The target is a DUF952 domain-containing protein: MLIFKIFRRSEWDDFRRAGATAGAPVDLADGYIHFSTAAQVAETAAKHFTAESDLVLVAIDPDRAGPDLKWEPSRGEQLFPHLYRRLTLDDVVWDKSLPLGATGHIFPEGLW

The starting antibody Fv, with each chain numbered sequentially, was: VH: QVQLVQSGAEVKKPGASVKVSCKASGYTFTHHEINWVRQAPGQGLEWMGEISIRRGSTYYDEKFQGRVTMTRDTSISTAYMELSRLRSDDTAVYYCARASDHSILHFAYWGQGTTVTVSS VL: DIQMTQSPSFLSASVGDRVTITCRASQSIYEALAWYQQKPEKAPKRLIYKASTLSSGVPSRFSGSGSGTEFTLTISSLQPEDFATYYCQQYVSVTWTFGQGTKLEIK

Modelled complex:
Amino acid sequence: MLIFKIFRRSEWDDFRRAGATAGAPVDLADGYIHFSTAAQVAETAAKHFTAESDLVLVAIDPDRAGPDLKWEPSRGEQLFPHLYRRLTLDDVVWDKSLPLGATGHIFPEGLW
Amino acid sequence: QVQLVQSGAEVKKPGASVKVSCKASGYTFTHHEINWVRQAPGQGLEWMGEISIRRGSTYYDEKFQGRVTMTRDTSISTAYMELSRLRSDDTAVYYCARASDHSILHFAYWGQGTTVTVSS
Amino acid sequence: DIQMTQSPSFLSASVGDRVTITCRASQSIYEALAWYQQKPEKAPKRLIYKASTLSSGVPSRFSGSGSGTEFTLTISSLQPEDFATYYCQQYVSVTWTFGQGTKLEIK
């Protein structure tokens, strides 16, 4: 079961160039990297990336993330995956464009 | 009660190597990364790299890639930074540092520093 | 790399003065900025993180502000123990960079 991070294109490009990232602006503010499950990621996109184009959906394997990945409550008392280290390219299982369609972002099939 | 205690001052000749130790106490050593920062005389602070204590993996600033090796020994809660092929401009105080418990990004705890002097 | 430029490099002030130190980033770092105080032959001490959040145990005369590319550290009423060198640090990029420092001297 994979977990997901939505990056803006420039954030993804910086990550690829450096080989690692400390996260997007919200992650920098909180001091750890926020991820979403397949069940959570559509709501994340709708709430925090409303009408934004040129996004990248990045998948990581929580088992490879190891003990630095913690499941912590957030809004609605659901548990969300938080990574307490830098994310590296070795952590990435795949990346895919996350295009904006007429009713919201269009997610890849068969991975939820 | 978090403490980072570093090894003592060293004097080296150009071309030699130096290995600085940083002994941690007051927390679970494997739960936090150790960063190394140096400061040349009269100069500002320069980040060198980090080591994941749990994984042993490292990420170095490109300026030091190929000359620096960061390691640790979890049995004695000690991190190490080794800098090879020393030059006179490597003369500096070398610090180990750790982030706070709830952030990975800025350094709440610092070792006392280790002065390394490289002179011909 | 994100360049951090502090001004002034040197500042001379009297006990009781209000002083302001500026840090400028070469590109937006949002609020991802920390301030450190360093006294001679001592390790740096973190004063402020997230641009304006005061570290535990730091006197309330210290405050920080700013976002994006321009940030300030303010000391509202200088005390004798505040004469030190002050550094800013960005933590947006994976290569952390520091400003060159501002030395605050008495007089």

Every structure and binding outcome described here was predicted by computation, and none was measured.

## Variant 1

Heavy-chain Arg54Lys was paired with light-chain Trp96Met. The arginine had rested against target Pro67, and the tryptophan against target Arg86. The pair was predicted to weaken binding, so the starting design remained the current lead. The complex could not be modelled reliably, leaving the cause open.

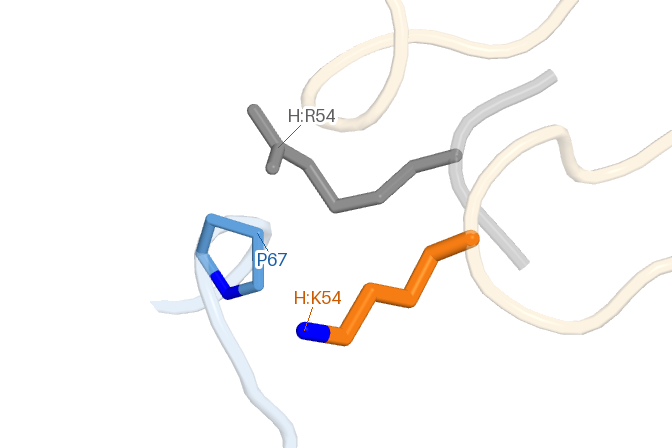
Heavy-chain Arg54Lys is shown with the old side chain gray, the new one orange and target Pro67 blue. Here and below, any dashes link polar atoms that lie close in one sampled model; the text counts only contacts that most of the models share.

## Variant 2

Heavy-chain Arg55Lys and Tyr59Arg came with light-chain Tyr91Phe. Arg55 had sat near the similarly charged target Arg85, Tyr59 had touched target Ala20 and hydrogen-bonded to the Ala18 backbone, and Tyr91 had grazed target Leu28. The variant was inferior by the score. Its placement was uncertain, and no single substitution could be blamed.

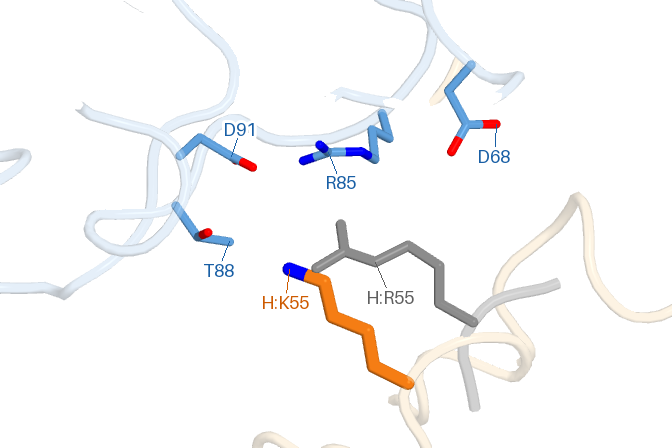
Heavy-chain Arg55Lys appears with target Asp68, Arg85, Thr88 and Asp91.

## Variant 3

This variant combined heavy-chain Glu50Ile and Arg55Gln with light-chain Thr95Glu. Glu50 had formed a salt bridge with target Arg86, Arg55 lay near target Arg85, and Thr95 had no stable contact. The set was expected to hurt. No dependable structure emerged, although losing the charged partner of Arg86 was a plausible cost.

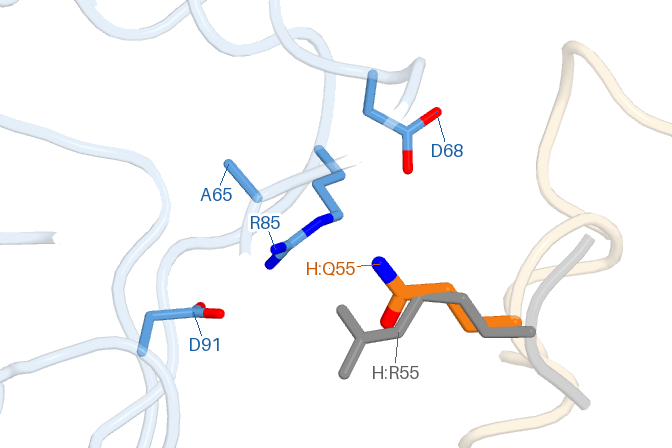
Heavy-chain Arg55Gln is overlaid on the earlier pose, near target Asp68, Arg85 and Asp91.

## Variant 4

Heavy-chain Arg55Glu alone reversed the charge beside target Arg85. Predicted binding weakened. With no trustworthy pose the reason stayed unclear, but turning an apparent repulsion into a possible attraction was not enough.

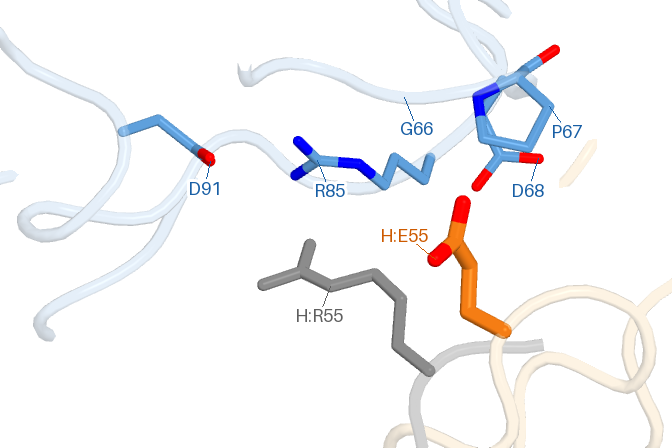
Heavy-chain Arg55Glu is drawn with target Asp68, Arg85 and Asp91.

## Variant 5

Heavy-chain Arg55Tyr replaced the same neighbour of target Arg85 with a neutral aromatic residue. The result was a poorer predicted binder. It could not be placed with confidence, so contacts offered no explanation.

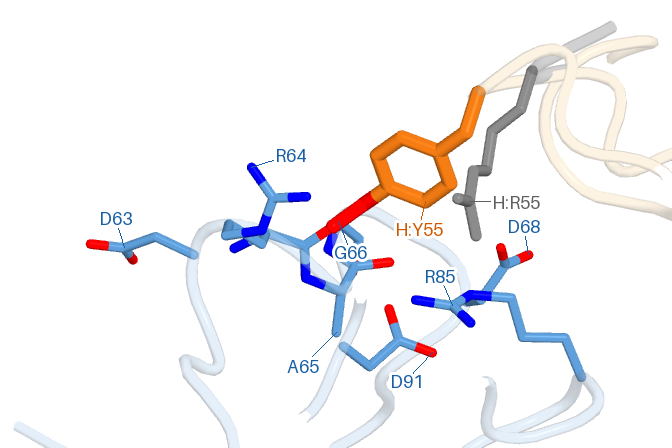
Heavy-chain Arg55Tyr is seen with target Arg64, Asp68, Arg85 and Asp91.

## Variant 6

Heavy-chain Arg54Glu, at the contact with target Pro67, accompanied light-chain Val94Thr. The valine had touched target Ala20, Thr21 and Arg86, and its backbone hydrogen-bonded to Arg86. Together they were predicted to weaken binding. The geometry was unresolved, though a new acid or hydroxyl may have suited these packing contacts poorly.

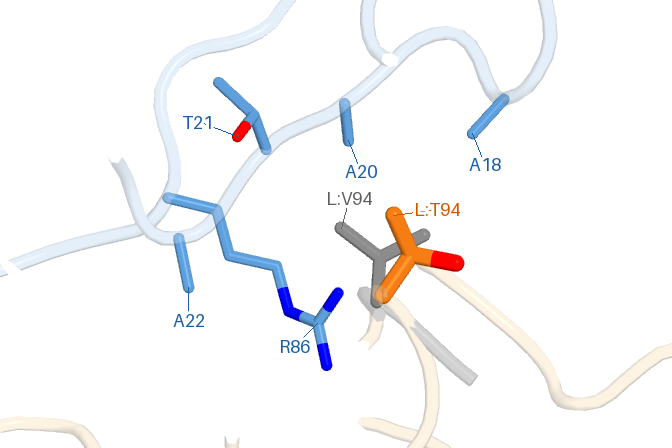
Light-chain Val94Thr appears beside target Ala20, Thr21 and Arg86.

## Variant 7

Heavy-chain Arg54Lys, now on its own, changed the residue lying against target Pro67. It was inferior by the score to the starting design, still the current lead. No reliable complex was obtained, but because lysine is also positive, charge alone was probably not what this position needed.

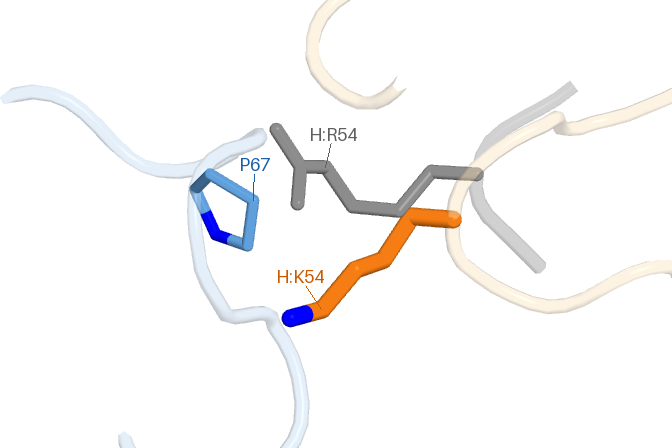
Heavy-chain Arg54Lys is drawn next to target Pro67.

## Variant 8

Heavy-chain Glu33Gln and Arg54Tyr were made together. Glu33, in CDR-H1, had only brushed target Arg85, while Arg54, in CDR-H2, lay against target Pro67. The pair was predicted to strengthen binding greatly and became the current lead.

Gln33 packed against target Arg85 and hydrogen-bonded to Asp68 and the Tyr84 backbone. Tyr54 covered target Ala65, Gly66 and Pro67, and heavy-chain Tyr59 gained contact with target Arg86. A neutral amide can donate hydrogen bonds to an aspartate that would repel glutamate, and a flat ring probably suited the small residues of the target loop. How the gain divided between them was unknown.

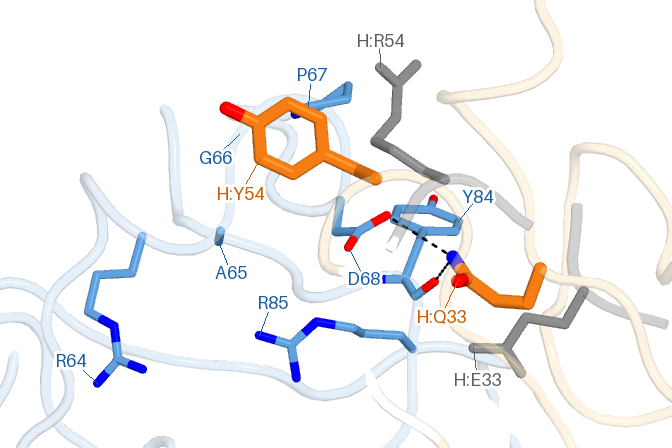
Heavy-chain Glu33Gln and Arg54Tyr are shown with target Ala65 through Asp68, Tyr84 and Arg85.

## Variant 9

Heavy-chain Tyr54Leu and Arg55Phe were joined by light-chain Lys50Trp. Tyr54 had covered target Ala65 through Pro67, and Lys50 had touched target Ala29. In the current lead, Arg55 formed a salt bridge with target Asp91 while lying near Arg64 and Arg85. This was a far poorer predicted binder, with no settled pose. Loss of the ring, loss of the salt bridge or the bulk of tryptophan could each have contributed.

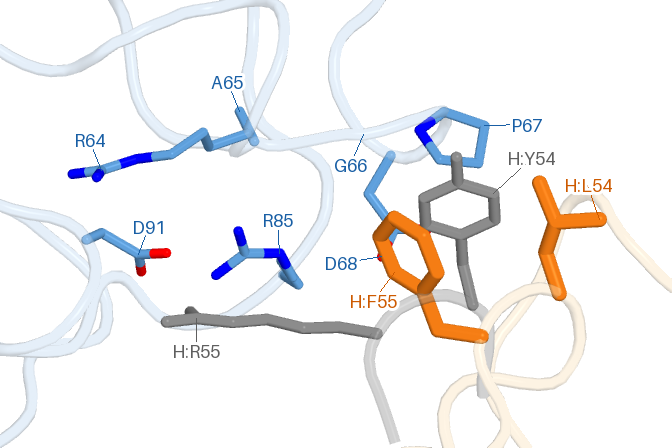
Heavy-chain Tyr54Leu and Arg55Phe appear with target Arg64 through Asp68, Arg85 and Asp91.

## Variant 10

Heavy-chain Tyr54Thr put a small polar residue where the ring had met target Ala65, Gly66 and Pro67. The substitution was expected to hurt. Thr54 kept only Pro67 of these, and heavy-chain His31 lost its own contact with that proline. New hydrogen bonds, from Thr54 to target Asp68 and heavy-chain Arg55 to the target Arg64 backbone, apparently did not repay the lost packing.

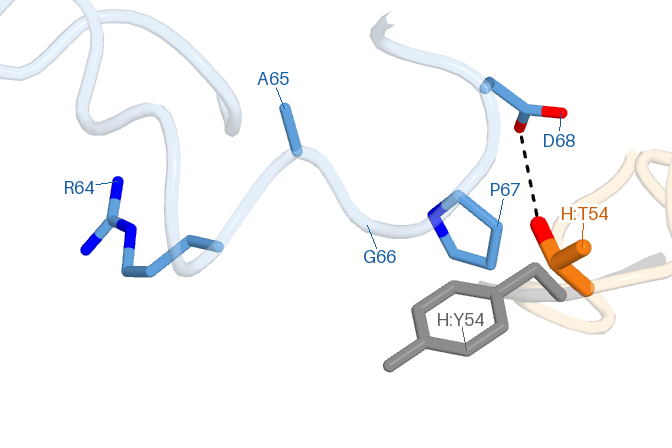
Heavy-chain Tyr54Thr is seen beside target Arg64 through Asp68.

## Variant 11

Heavy-chain Ile104Phe altered a CDR-H3 residue that had touched target Tyr84 and Arg85 and shared a backbone hydrogen bond with Gly31. Superior by the score, it became the current lead.

Phe104 kept those interactions and added packing against target Ala22, Gly31, Tyr32, Ile33 and Arg86. Neighbouring heavy-chain Ser103 gained a hydrogen bond to the Gly31 backbone. The larger ring probably filled space that isoleucine had left empty.

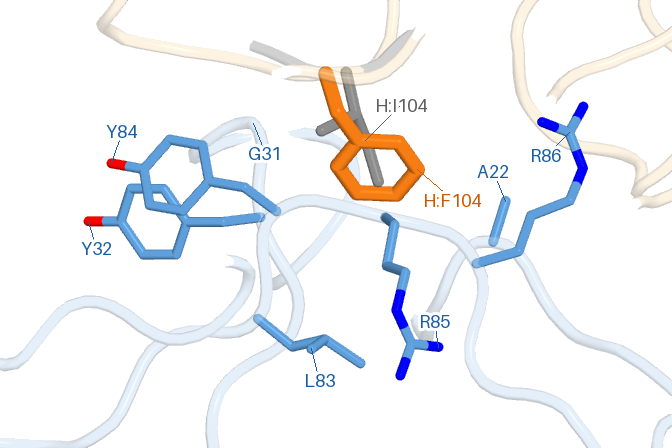
Heavy-chain Ile104Phe is drawn among target Ala22, Gly31, Tyr32 and Tyr84 through Arg86.

## Variant 12

Heavy-chain Ser52Arg and Ser103Met replaced serines that had hydrogen-bonded to target Asp68 and the Gly31 backbone, respectively. Binding was predicted to weaken. Arg52 formed a salt bridge with Asp68 and a hydrogen bond to the target Ala65 backbone, but pressed against positive Arg85. Met103 touched Gly31 without the hydrogen bond, and heavy-chain Tyr54 lost Ala65. These costs may have outweighed the new bonds.

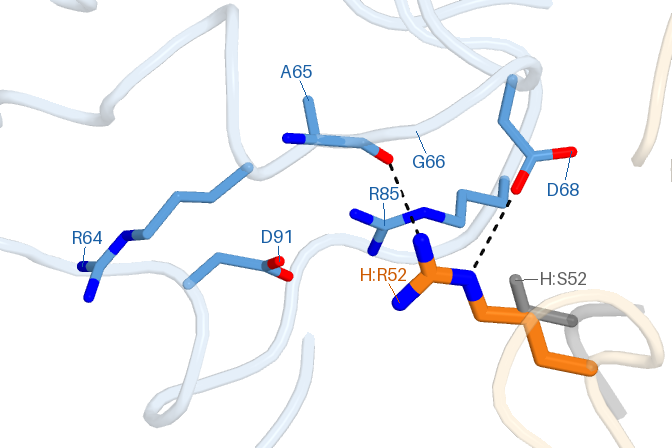
Heavy-chain Ser52Arg appears with target Ala65, Asp68 and Arg85.

## Variant 13

The heavy chain received Gln33Tyr, Tyr54Ile and Phe104Asn. Gln33 had hydrogen-bonded to target Asp68 and Tyr84, Tyr54 had covered the target's Pro67 loop, and Phe104 had nestled between its Gly31 and Tyr84 loops. The combination was expected to hurt badly. It yielded no credible pose, perhaps because several well-fitted side chains were removed at once.

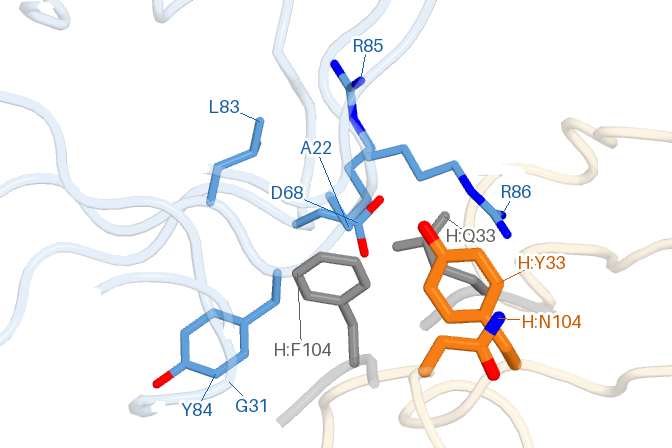
Heavy-chain Gln33Tyr and Phe104Asn are shown with target Gly31, Asp68 and Tyr84 through Arg86.

## Variant 14

Heavy-chain Ser52Ile and Thr58Ala came with light-chain Val92Ala. Ser52 had hydrogen-bonded to target Asp68, Thr58 had no lasting contact, and Val92 had leaned on target Leu28. The trio was expected to help and was carried forward as the current lead.

Ile52 packed against target Arg85, Ala58 made no consistent contact, and Ala92 only skimmed Leu28. Heavy-chain Arg55 gained a hydrogen bond to target Thr88, while Tyr54 lost target Ala65 and Ser103 lost its bond to target Gly31. Nonpolar packing along Arg85 may explain the gain, but no substitution was tested alone.

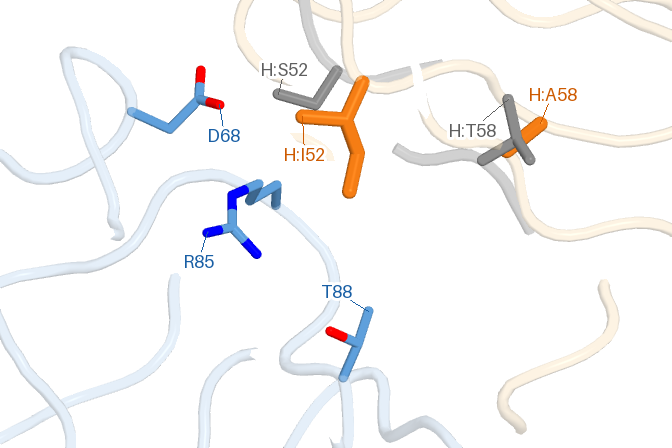
Heavy-chain Ser52Ile and Thr58Ala are drawn with target Asp68, Arg85 and Thr88.

## Variant 15

Heavy-chain Tyr54Phe was combined with Arg55Leu. Tyr54 had lain on target Gly66 and Pro67, and Arg55 had bonded to target Thr88 and Asp91 near Arg85. Predicted binding was essentially unchanged, and the current lead stayed. Phe54 kept the same contacts, suggesting that the hydroxyl mattered little. Leu55 hardly reached the target, so relief of repulsion may have offset its lost bonds.

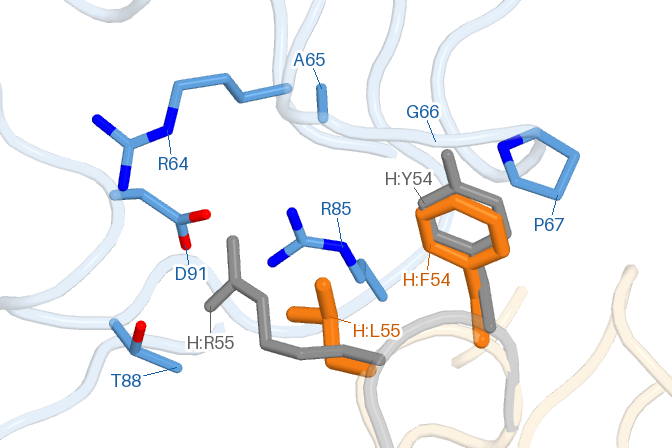
Heavy-chain Tyr54Phe and Arg55Leu appear with target Gly66, Pro67, Arg85, Thr88 and Asp91.

## Variant 16

Heavy-chain Phe104Leu accompanied light-chain Val94Gln and Trp96Ile. Phe104 had spanned the target's Gly31 and Tyr84 loops, Val94 had touched target Ala20 and Thr21, and Trp96 had rested on target Arg86. By the score, this variant was inferior.

Leu104 packed against only Gly31, Tyr84 and Arg85, and both Ile96 and heavy-chain Trp47 lost Arg86. Gln94 added hydrogen bonds to target Thr21 and the Ala22 and Gly23 backbones, which seemingly could not make up for the lost aromatic packing.

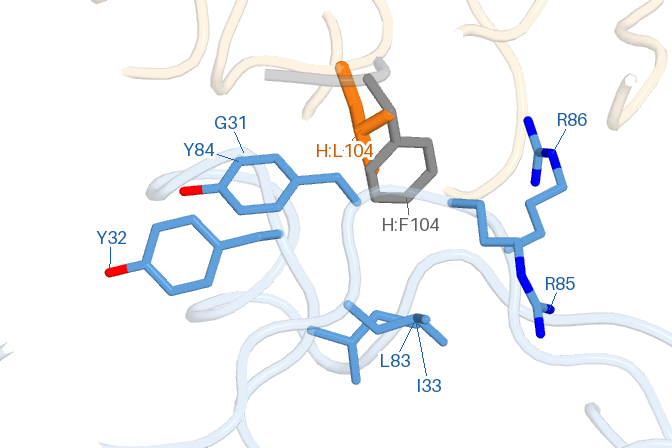
Heavy-chain Phe104Leu is seen among target Gly31 through Ile33 and Leu83 through Arg86.

## The final design

Variant 14 was the best overall and a far better predicted binder than the start. It carried heavy-chain Glu33Gln, Ser52Ile, Arg54Tyr, Thr58Ala and Ile104Phe, with light-chain Val92Ala.

Its sequence was: VH: QVQLVQSGAEVKKPGASVKVSCKASGYTFTHHQINWVRQAPGQGLEWMGEIIIYRGSAYYDEKFQGRVTMTRDTSISTAYMELSRLRSDDTAVYYCARASDHSFLHFAYWGQGTTVTVSS VL: DIQMTQSPSFLSASVGDRVTITCRASQSIYEALAWYQQKPEKAPKRLIYKASTLSSGVPSRFSGSGSGTEFTLTISSLQPEDFATYYCQQYASVTWTFGQGTKLEIK

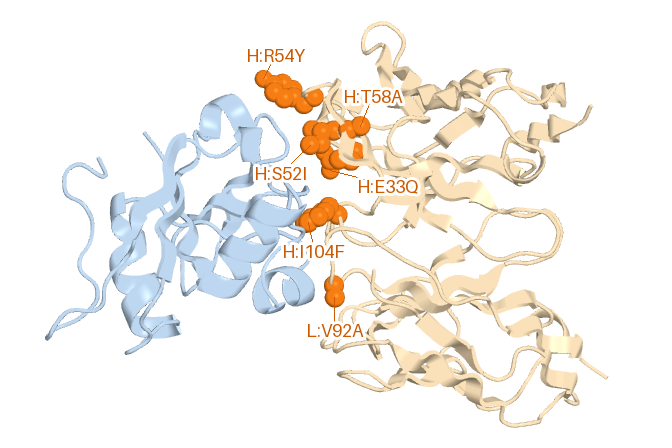
The final complex shows the target in pale blue and the binder in pale orange, with substituted side chains as orange spheres.

The predictions favored broad packing against the target's loops. The clearest preferences, supported by single substitutions, were for aromatic rings at heavy-chain 104, between target Gly31 and Tyr84 through Arg86, and at heavy-chain 54, over target Gly66 and Pro67. A hydrogen-bonding amide at heavy-chain 33 and a nonpolar residue at heavy-chain 52, both beside target Arg85, were favored only within combinations. The best model also surrounded target Arg86 with an acid, heavy-chain Glu50, and the rings of heavy-chain Trp47 and Tyr59 and light-chain Trp96.

The predictions argued against trading those rings for smaller side chains, even when new hydrogen bonds appeared. They also disfavored glutamate or tyrosine at heavy-chain 55 in the starting design, although leucine was tolerated in a later combination, so one nearby like charge was a poor guide to that position.